Edits to a minibinder against toxin HipA

The starting design is an 80-residue minibinder whose second and third helices lie against toxin HipA from Burkholderiales. The target sequence may represent a single domain of the toxin.

Target: MKQILSVPDQVGPLLQAARKSAGLSQTALAERLGISQSRLSAMELNPASISLAQLLALCGALNLELQVLAKARTADHRAPEW

Starting design: SKSKMEELLEELEKFKEEKKEEIEKAIKEGKYTEDEEDYLAYYVYKMVVEHFPDKSQEEKDKILDSLMKNLKEFIKELKQ

Backbone model:
């Protein structure tokens, strides 16, 4: 399943849902990452504070992959004319 | 004069007292779940960041773990 991320507020709920789907408590995931439970809670509930390094570590621990894809250009200025 | 750590510990004790009845009610009604604990963990995070904005993340994580251990012991006592 893929999810398009456009704003930071989408990241916290996605990470929380992935953690719960993996059957992990916050404490268990925090232990795997070497951080406090409270810091993981802050990432899930205030995602604007997450650094890129933290996001990548969380994705790795949750078996998520981040992809950056070029958007297709909208219809170009050169749309067919007839 | 009180240290910043002593002020933080006093704030945690005040927080426990303010939340005691709410937590006891949730436990009695079967509504104290992992999500409630996770939310309390966020309150603890905010307390530490406010008191120690300049400490390293590693130092803050140690303080956070200590405060959460204290809070979880308090909740365990409320569950009997």
């Amino acid at each position: 399943m893929k999810q398009i991320l456009s704003v930071p507020d989408q990241v916290g709920p996605l990470l929380q849902a992935a953690r719960k789907s993996a059957g992990l408590s916050q404490t268990a995931l925090a232990e795997r990452l070497g951080i406090s439970q409270s810091r993981l809670s802050a990432m899930e509930l205030n995602p604007a504070s997450i650094s890129l390094a933290q996001l990548l570590a969380l994705c790795g621990a949750l078996n998520l992959e981040l992809q950056v894809l070029a958007k297709a250009r909208t219809a170009d200025h050169r749309a067919p004319e007839w | 004069s009180k240290s910043k750590m002593e002020e933080l510990l006093e704030e945690l004790e005040k927080f426990k007292e303010e939340k005691k009845e709410e937590i006891e009610k949730a436990i009695k009604e079967g509504k104290y779940t992992e999500d409630e604990e996770d939310y309390l963990a966020y309150y603890v995070y905010k307390m530490v960041v406010e008191h120690f904005p300049d400490k390293s993340q590693e130092e803050k994580d140690k303080i956070l773990d200590s405060l959460m251990k204290n809070l979880k012991e308090f909740i365990k006592e409320l569950k009997q």

On helix 2, binder D35 and D38 form salt bridges with target K20 and R19, while binder A41, Y42 and Y45 cover the target helix that includes Q37, S38, R39, S41, A42 and L45. On helix 3, binder Q57, D61, L64 and D65 gather around target S36 and R39, and binder K72 reaches target T27 and Q37. All structures and outcomes here are computed predictions, and none is a laboratory measurement. Each round edits the running best, initially the starting design, and is compared with it.

Round 1. The binder changes from E to D at position 37 and from Y to L at position 43. E37 only grazes target Q37, and Y43 has no steady contact with the target. Predicted affinity decreases sharply, and both edits are dropped. The variant cannot be placed on the target with confidence, which the sparse original contacts do not explain.

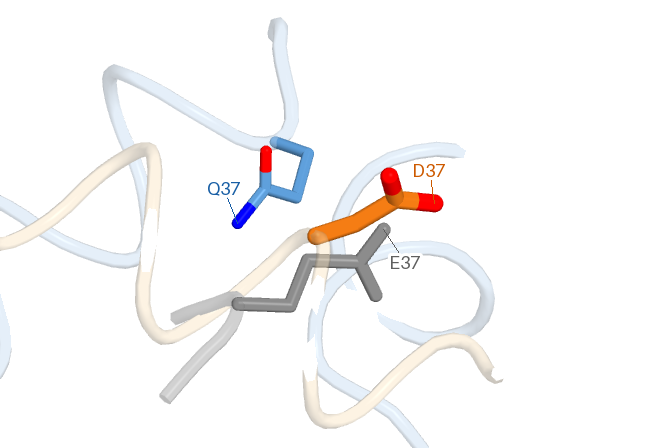
E to D at binder position 37 near target Q37, with the old side chain gray, the new one orange and target residues blue. Each close-up shows one of several predicted models, with close polar atoms joined by dashes; some don't hold up in repeat predictions, and the text doesn't count them.

Round 2. The edits are D to G at position 38 and L to V at position 64. Besides pairing with target R19, binder D38 rests on target Q26 and hydrogen bonds to target Q37 and S41. Binder L64 lies against target S36 and S38. The pair scores far below the running best, and no reliable binding mode emerges. Glycine removes the charge and may loosen helix 2, but valine also suits helices poorly, so either could be responsible.

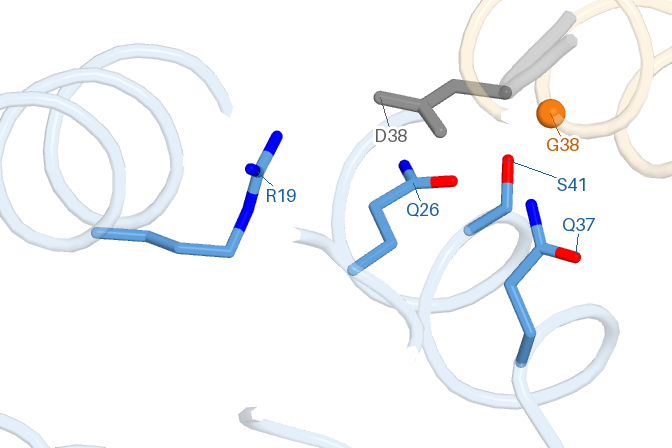
D to G at binder position 38, with target R19, Q26, Q37 and S41.

Round 3. A single edit, Y to V at position 45, replaces a ring that lies across target S38, R39 and A42. It is predicted to be strongly deleterious and is discarded. The placement of the binder becomes uncertain, probably because a short, branched side chain cannot cover the surface that tyrosine spans.

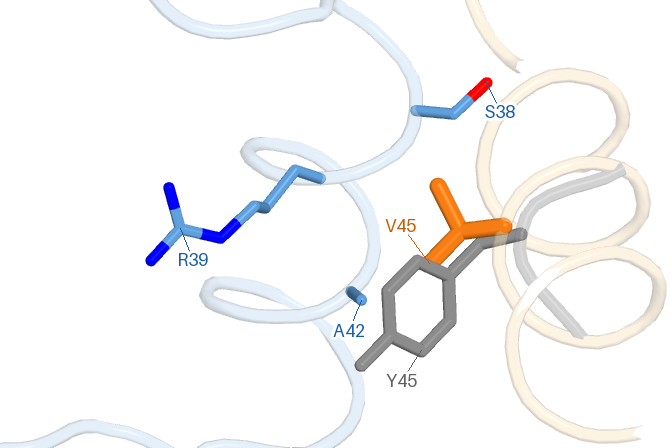
Y to V at binder position 45, overlaid on the earlier pose, with target S38, R39 and A42.

Round 4. A to M at position 41 accompanies L to K at position 64. Binder A41 sits against target Q37 and makes a backbone hydrogen bond with target S38, while binder L64 touches target S36 and S38. The variant is expected to be a much weaker binder, and it lacks a dependable pose. Two long side chains may crowd the area around target S38, and the lysine adds positive charge not far from target R39. Their effects cannot be separated.

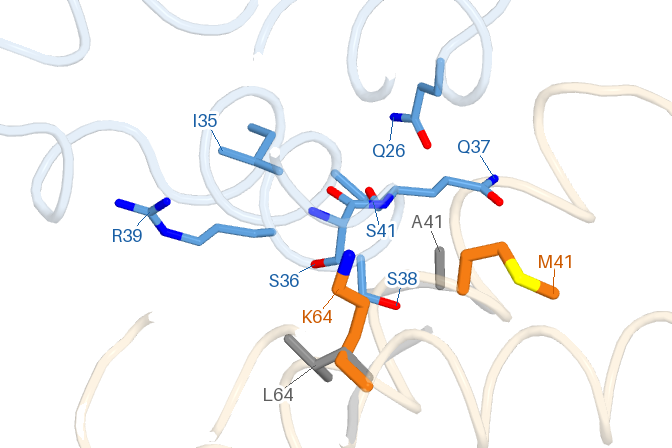
A to M at binder position 41 and L to K at 64, overlaid on the earlier pose, with target S36, Q37, S38 and R39.

Round 5. This round makes D to V at position 61 and K to A at position 72. Binder D61 contacts target I35, hydrogen bonds to target S36 and forms a salt bridge with target R39. Binder K72 hydrogen bonds to target T27 and Q37. Together the edits are predicted to diminish binding greatly, leaving no well-defined complex. Neither new side chain can make those polar bonds, so helix 3 plausibly loses its hold in both places.

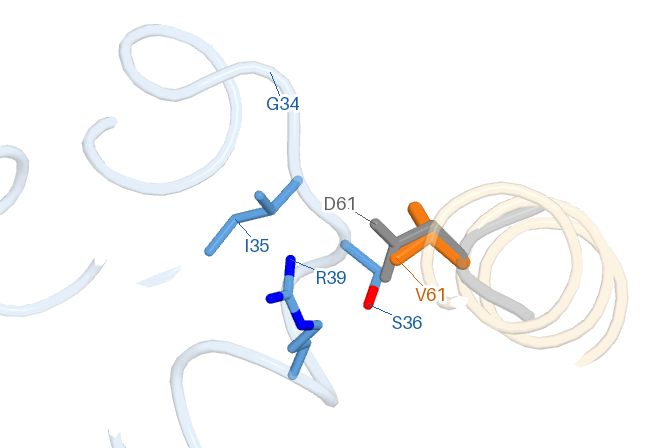
D to V at binder position 61, overlaid on the earlier pose, with target G34, I35, S36 and R39.

Round 6. D to A at position 38 is combined with Q to E at position 57. Binder D38 engages target R19, Q26, Q37 and S41, and binder Q57 leans on target R39. The result scores far below the running best, which remains the starting design. No trustworthy pose is obtained. As in round 2, the carboxylate facing target R19 is gone, which makes it a suspect, although a second edit again prevents a firm assignment.

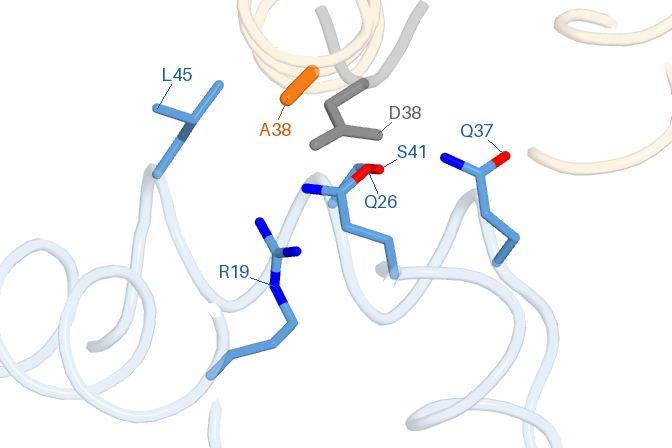
D to A at binder position 38, with target R19, Q26, Q37 and S41.

Round 7. Q to E at position 57 is now paired with L to A at position 64. The glutamine touches target R39, and the leucine touches target S36 and S38. Predicted affinity increases, and both edits enter the running best. Binder E57 keeps the contact with target R39 and adds a salt bridge, binder D61 now also packs against that arginine, and binder A64 only brushes the serines. The added charge pairing is an attractive explanation, but the smaller residue at 64 may also let the helix settle, and neither edit is tested alone.

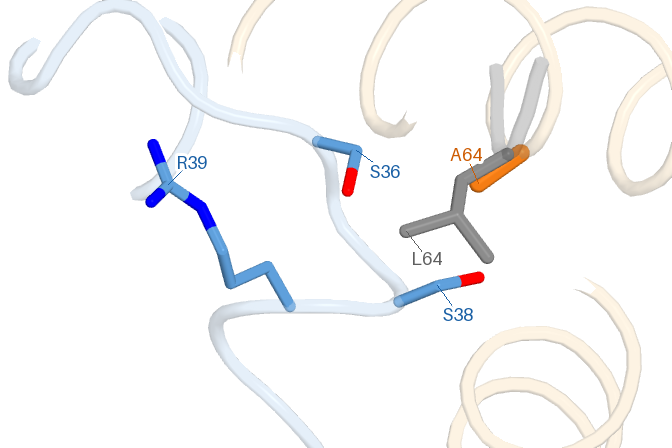
L to A at binder position 64, with target S36, S38 and R39.

Round 8. Y to L at position 43 is made by itself, at a residue with no steady target contact. The edit is predicted to be beneficial and is carried forward. Binder L43 does not settle against the target either, although neighbouring binder Y42 gains packing against target S41. The effect is presumably indirect, perhaps through the binder's internal packing. It also casts suspicion on the edit at position 37 in round 1, though that round began from a different design.

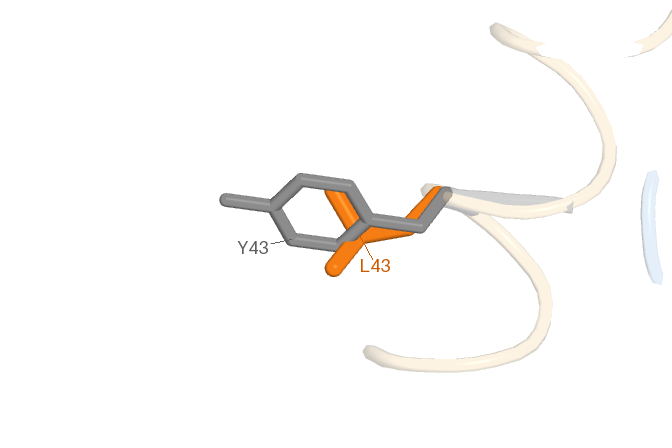
Y to L at binder position 43, with no target residue close enough to be drawn.

Round 9. The edits are Y to I at position 39 and A to K at position 41. In the running best, binder Y39 rests on target L45, and binder A41 sits against target Q37 and S38. The variant is expected to bind much more weakly and is set aside. Binder I39 scarcely reaches target S41 and L45, whereas binder K41 hydrogen bonds to target Q37 and packs against target Q37, S38 and S41. Binder D38 trades its hydrogen bond with target Q37 for one with target Q26, and lies near the like-charged target E44. Lost hydrophobic cover, displacement of the aspartate, or both may outweigh the lysine's new contacts.

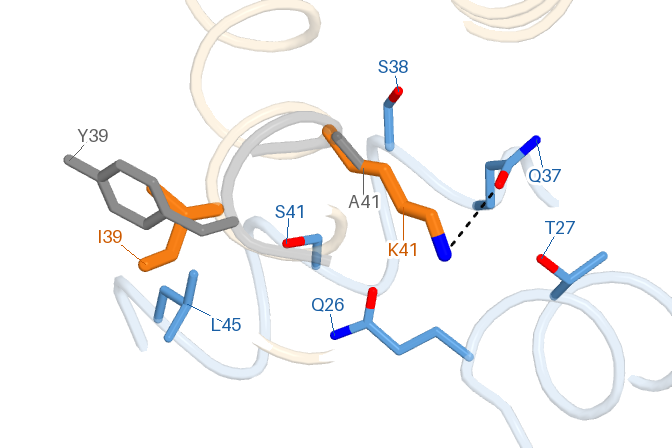
Y to I at binder position 39 and A to K at 41, with target Q26, Q37, S38, S41 and L45.

Round 10. E to L at position 57 comes with M to I at position 68. Binder E57 is paired with target R39, and binder M68 lightly touches target Q37 and S38. Predicted affinity decreases steeply, so neither edit is kept. Binder L57 still lies against the arginine but cannot form the salt bridge, and binder I68 stays as marginal as the methionine. The lost charge pair is the visible difference, though isoleucine could also disturb the binder's own packing.

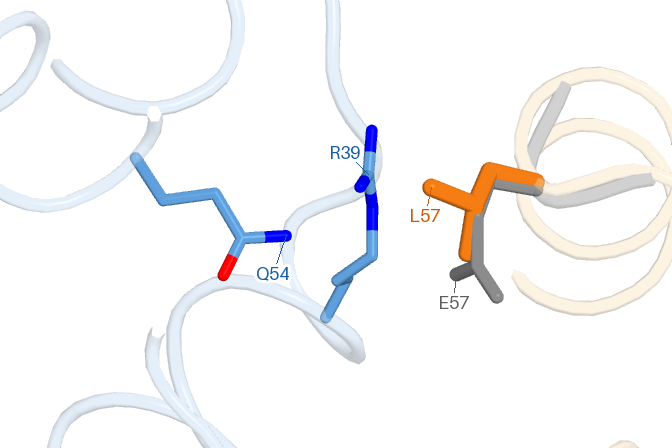
E to L at binder position 57, with target R39 and Q54.

Round 11. The only edit is D to Q at position 61. The aspartate packs against target I35, S36 and R39, hydrogen bonds to both the backbone and side chain of S36, and pairs with the charge of R39. This variant scores far below the running best. Glutamine retains the packing and the bond to the target backbone, but loses the serine side-chain bond and the salt bridge. Polarity alone therefore seems insufficient, and the site appears to favor a short, charged side chain.

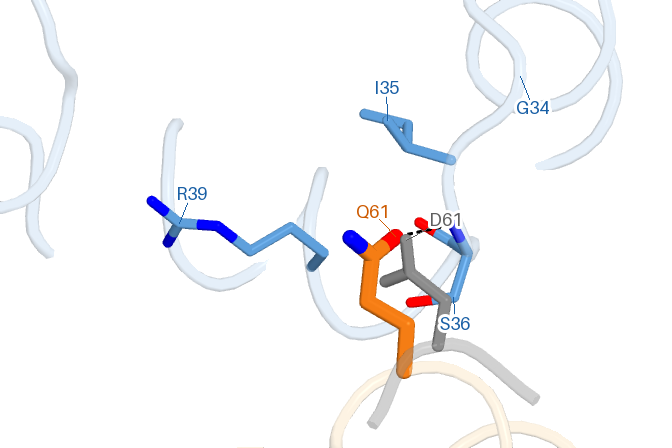
D to Q at binder position 61, with target G34, I35, S36 and R39.

Round 12. Y to R at position 42 is joined by A to V at position 64. Binder Y42 covers target S41, A42 and L45 and has a backbone hydrogen bond with S41, while binder A64 skims target S36 and S38. The combination is predicted to be highly deleterious, and the binder's position can no longer be assigned reliably. Arginine is probably a poor substitute for a ring on this largely nonpolar patch, but valine at 64 also featured in round 2 and may contribute.

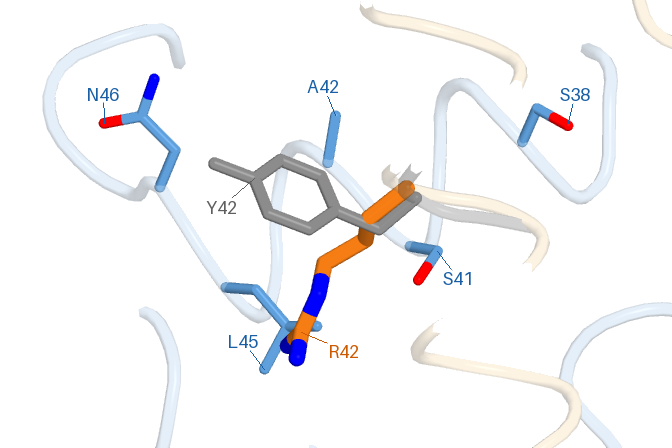
Y to R at binder position 42, overlaid on the earlier pose, with target S41, A42, L45 and N46.

Round 13. D to Y at position 38 alters the residue that pairs with target R19 and contacts target Q26, Q37 and S41. The edit is predicted to diminish binding, though less drastically than the paired edits at this position, and is not kept. Tyrosine preserves the contact with target Q26 and the backbone hydrogen bond with target S41. The salt bridge and the bond to target Q37 disappear, although binder E37 now bonds to that glutamine. Bulk may thus stand in for some of the aspartate's packing, but apparently not for its charge.

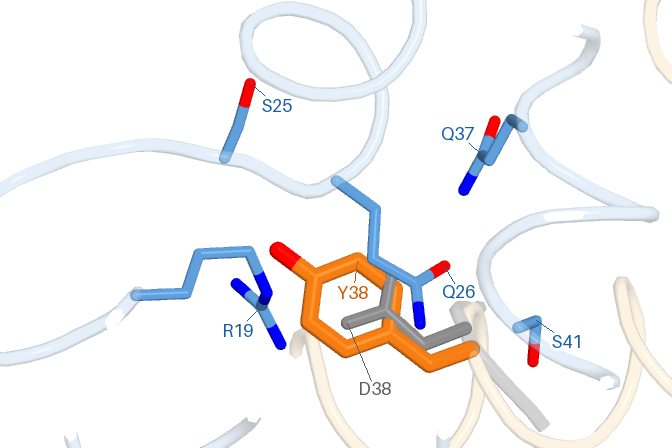
D to Y at binder position 38, with target R19, S25, Q26, Q37 and S41.

Round 14. Helix 3 receives D to T at position 61 and D to Y at position 65. Binder D61 engages target I35, S36 and R39, and binder D65 abuts target S36. A much weaker binder is expected, and the running best stands. No convincing complex is predicted. Losing the charge at 61 fits rounds 5 and 11, but the bulky tyrosine could also crowd the target loop.

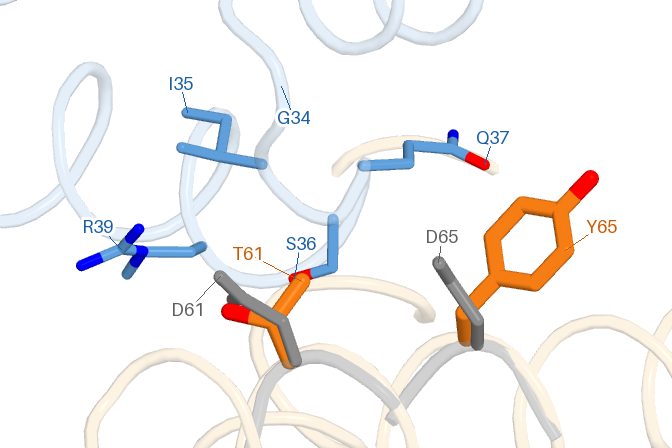
D to T at binder position 61 and D to Y at 65, overlaid on the earlier pose, with target I35, S36 and R39.

Round 15. Y to R at position 45 exchanges the ring that covers target S38, R39 and A42. Predicted affinity decreases by a wide margin, and the tyrosine stays. Binder R45 hydrogen bonds to target S36 and S38, but leaves target A42 and places its positive charge beside target R39. Binder A41 and Y42 lose their backbone hydrogen bonds with the target, and binder E57 no longer packs against target R39. Repulsion may play a part, but the similar result with valine points to the missing ring as a common cause.

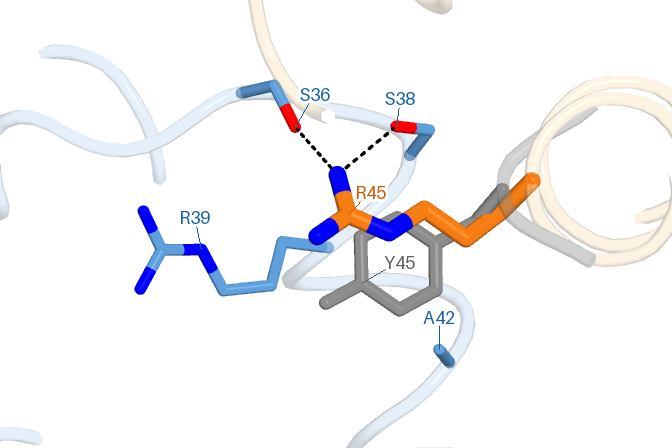
Y to R at binder position 45, with target S36, S38, R39 and A42.

Round 16. E to D at position 34 shortens a side chain that rests on target S25. The edit is predicted to be neutral, and the running best is unchanged. Binder D34 has no steady target contact, which suggests that this peripheral interaction contributes little.

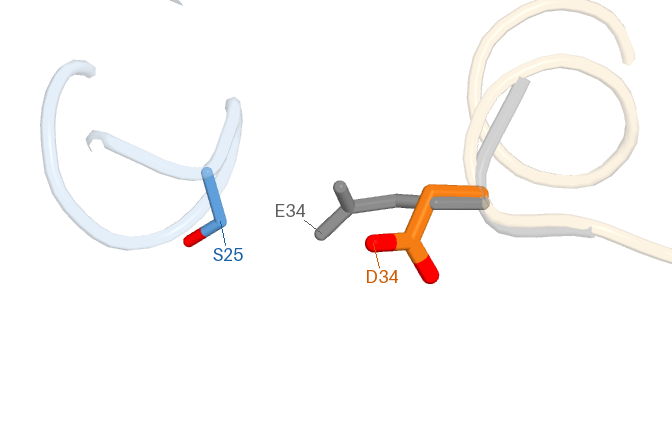
E to D at binder position 34, with target S25.

The best design overall is that of round 8, carrying Y to L at position 43, Q to E at position 57 and L to A at position 64. It scores far above the starting design, and its interface is predicted with confidence.

Final design: SKSKMEELLEELEKFKEEKKEEIEKAIKEGKYTEDEEDYLAYLVYKMVVEHFPDKSEEEKDKIADSLMKNLKEFIKELKQ

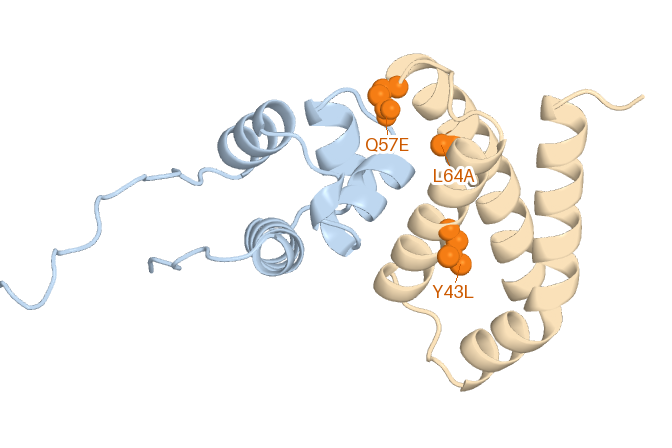
The final complex, with the target pale blue, the binder pale orange and the side chains that differ from the start as orange spheres.

The predictions favor a binder that offers acidic side chains to this target's arginines and aromatic rings to its exposed helix. Single edits support aspartate at binder position 61, facing target S36 and R39, aspartate at 38, facing target R19 and Q37, and tyrosine at 45, across target S38, R39 and A42. Paired edits give less direct support to glutamate at binder position 57, tyrosines at 39 and 42 near target L45, and alanines at 41 and 64. Leucine is preferred to tyrosine at binder position 43, away from the contact surface, while position 34 accepts either acid. Binder D35, D65 and K72 also contact the target but are never edited alone.

The predictions argue against neutralizing the acids that face target R19 and R39, shrinking the ring at binder position 45, or placing positive charge beside target R39. They also caution against long side chains at binder position 41, since new hydrogen bonds there, as at 45, can come with the loss of existing ones.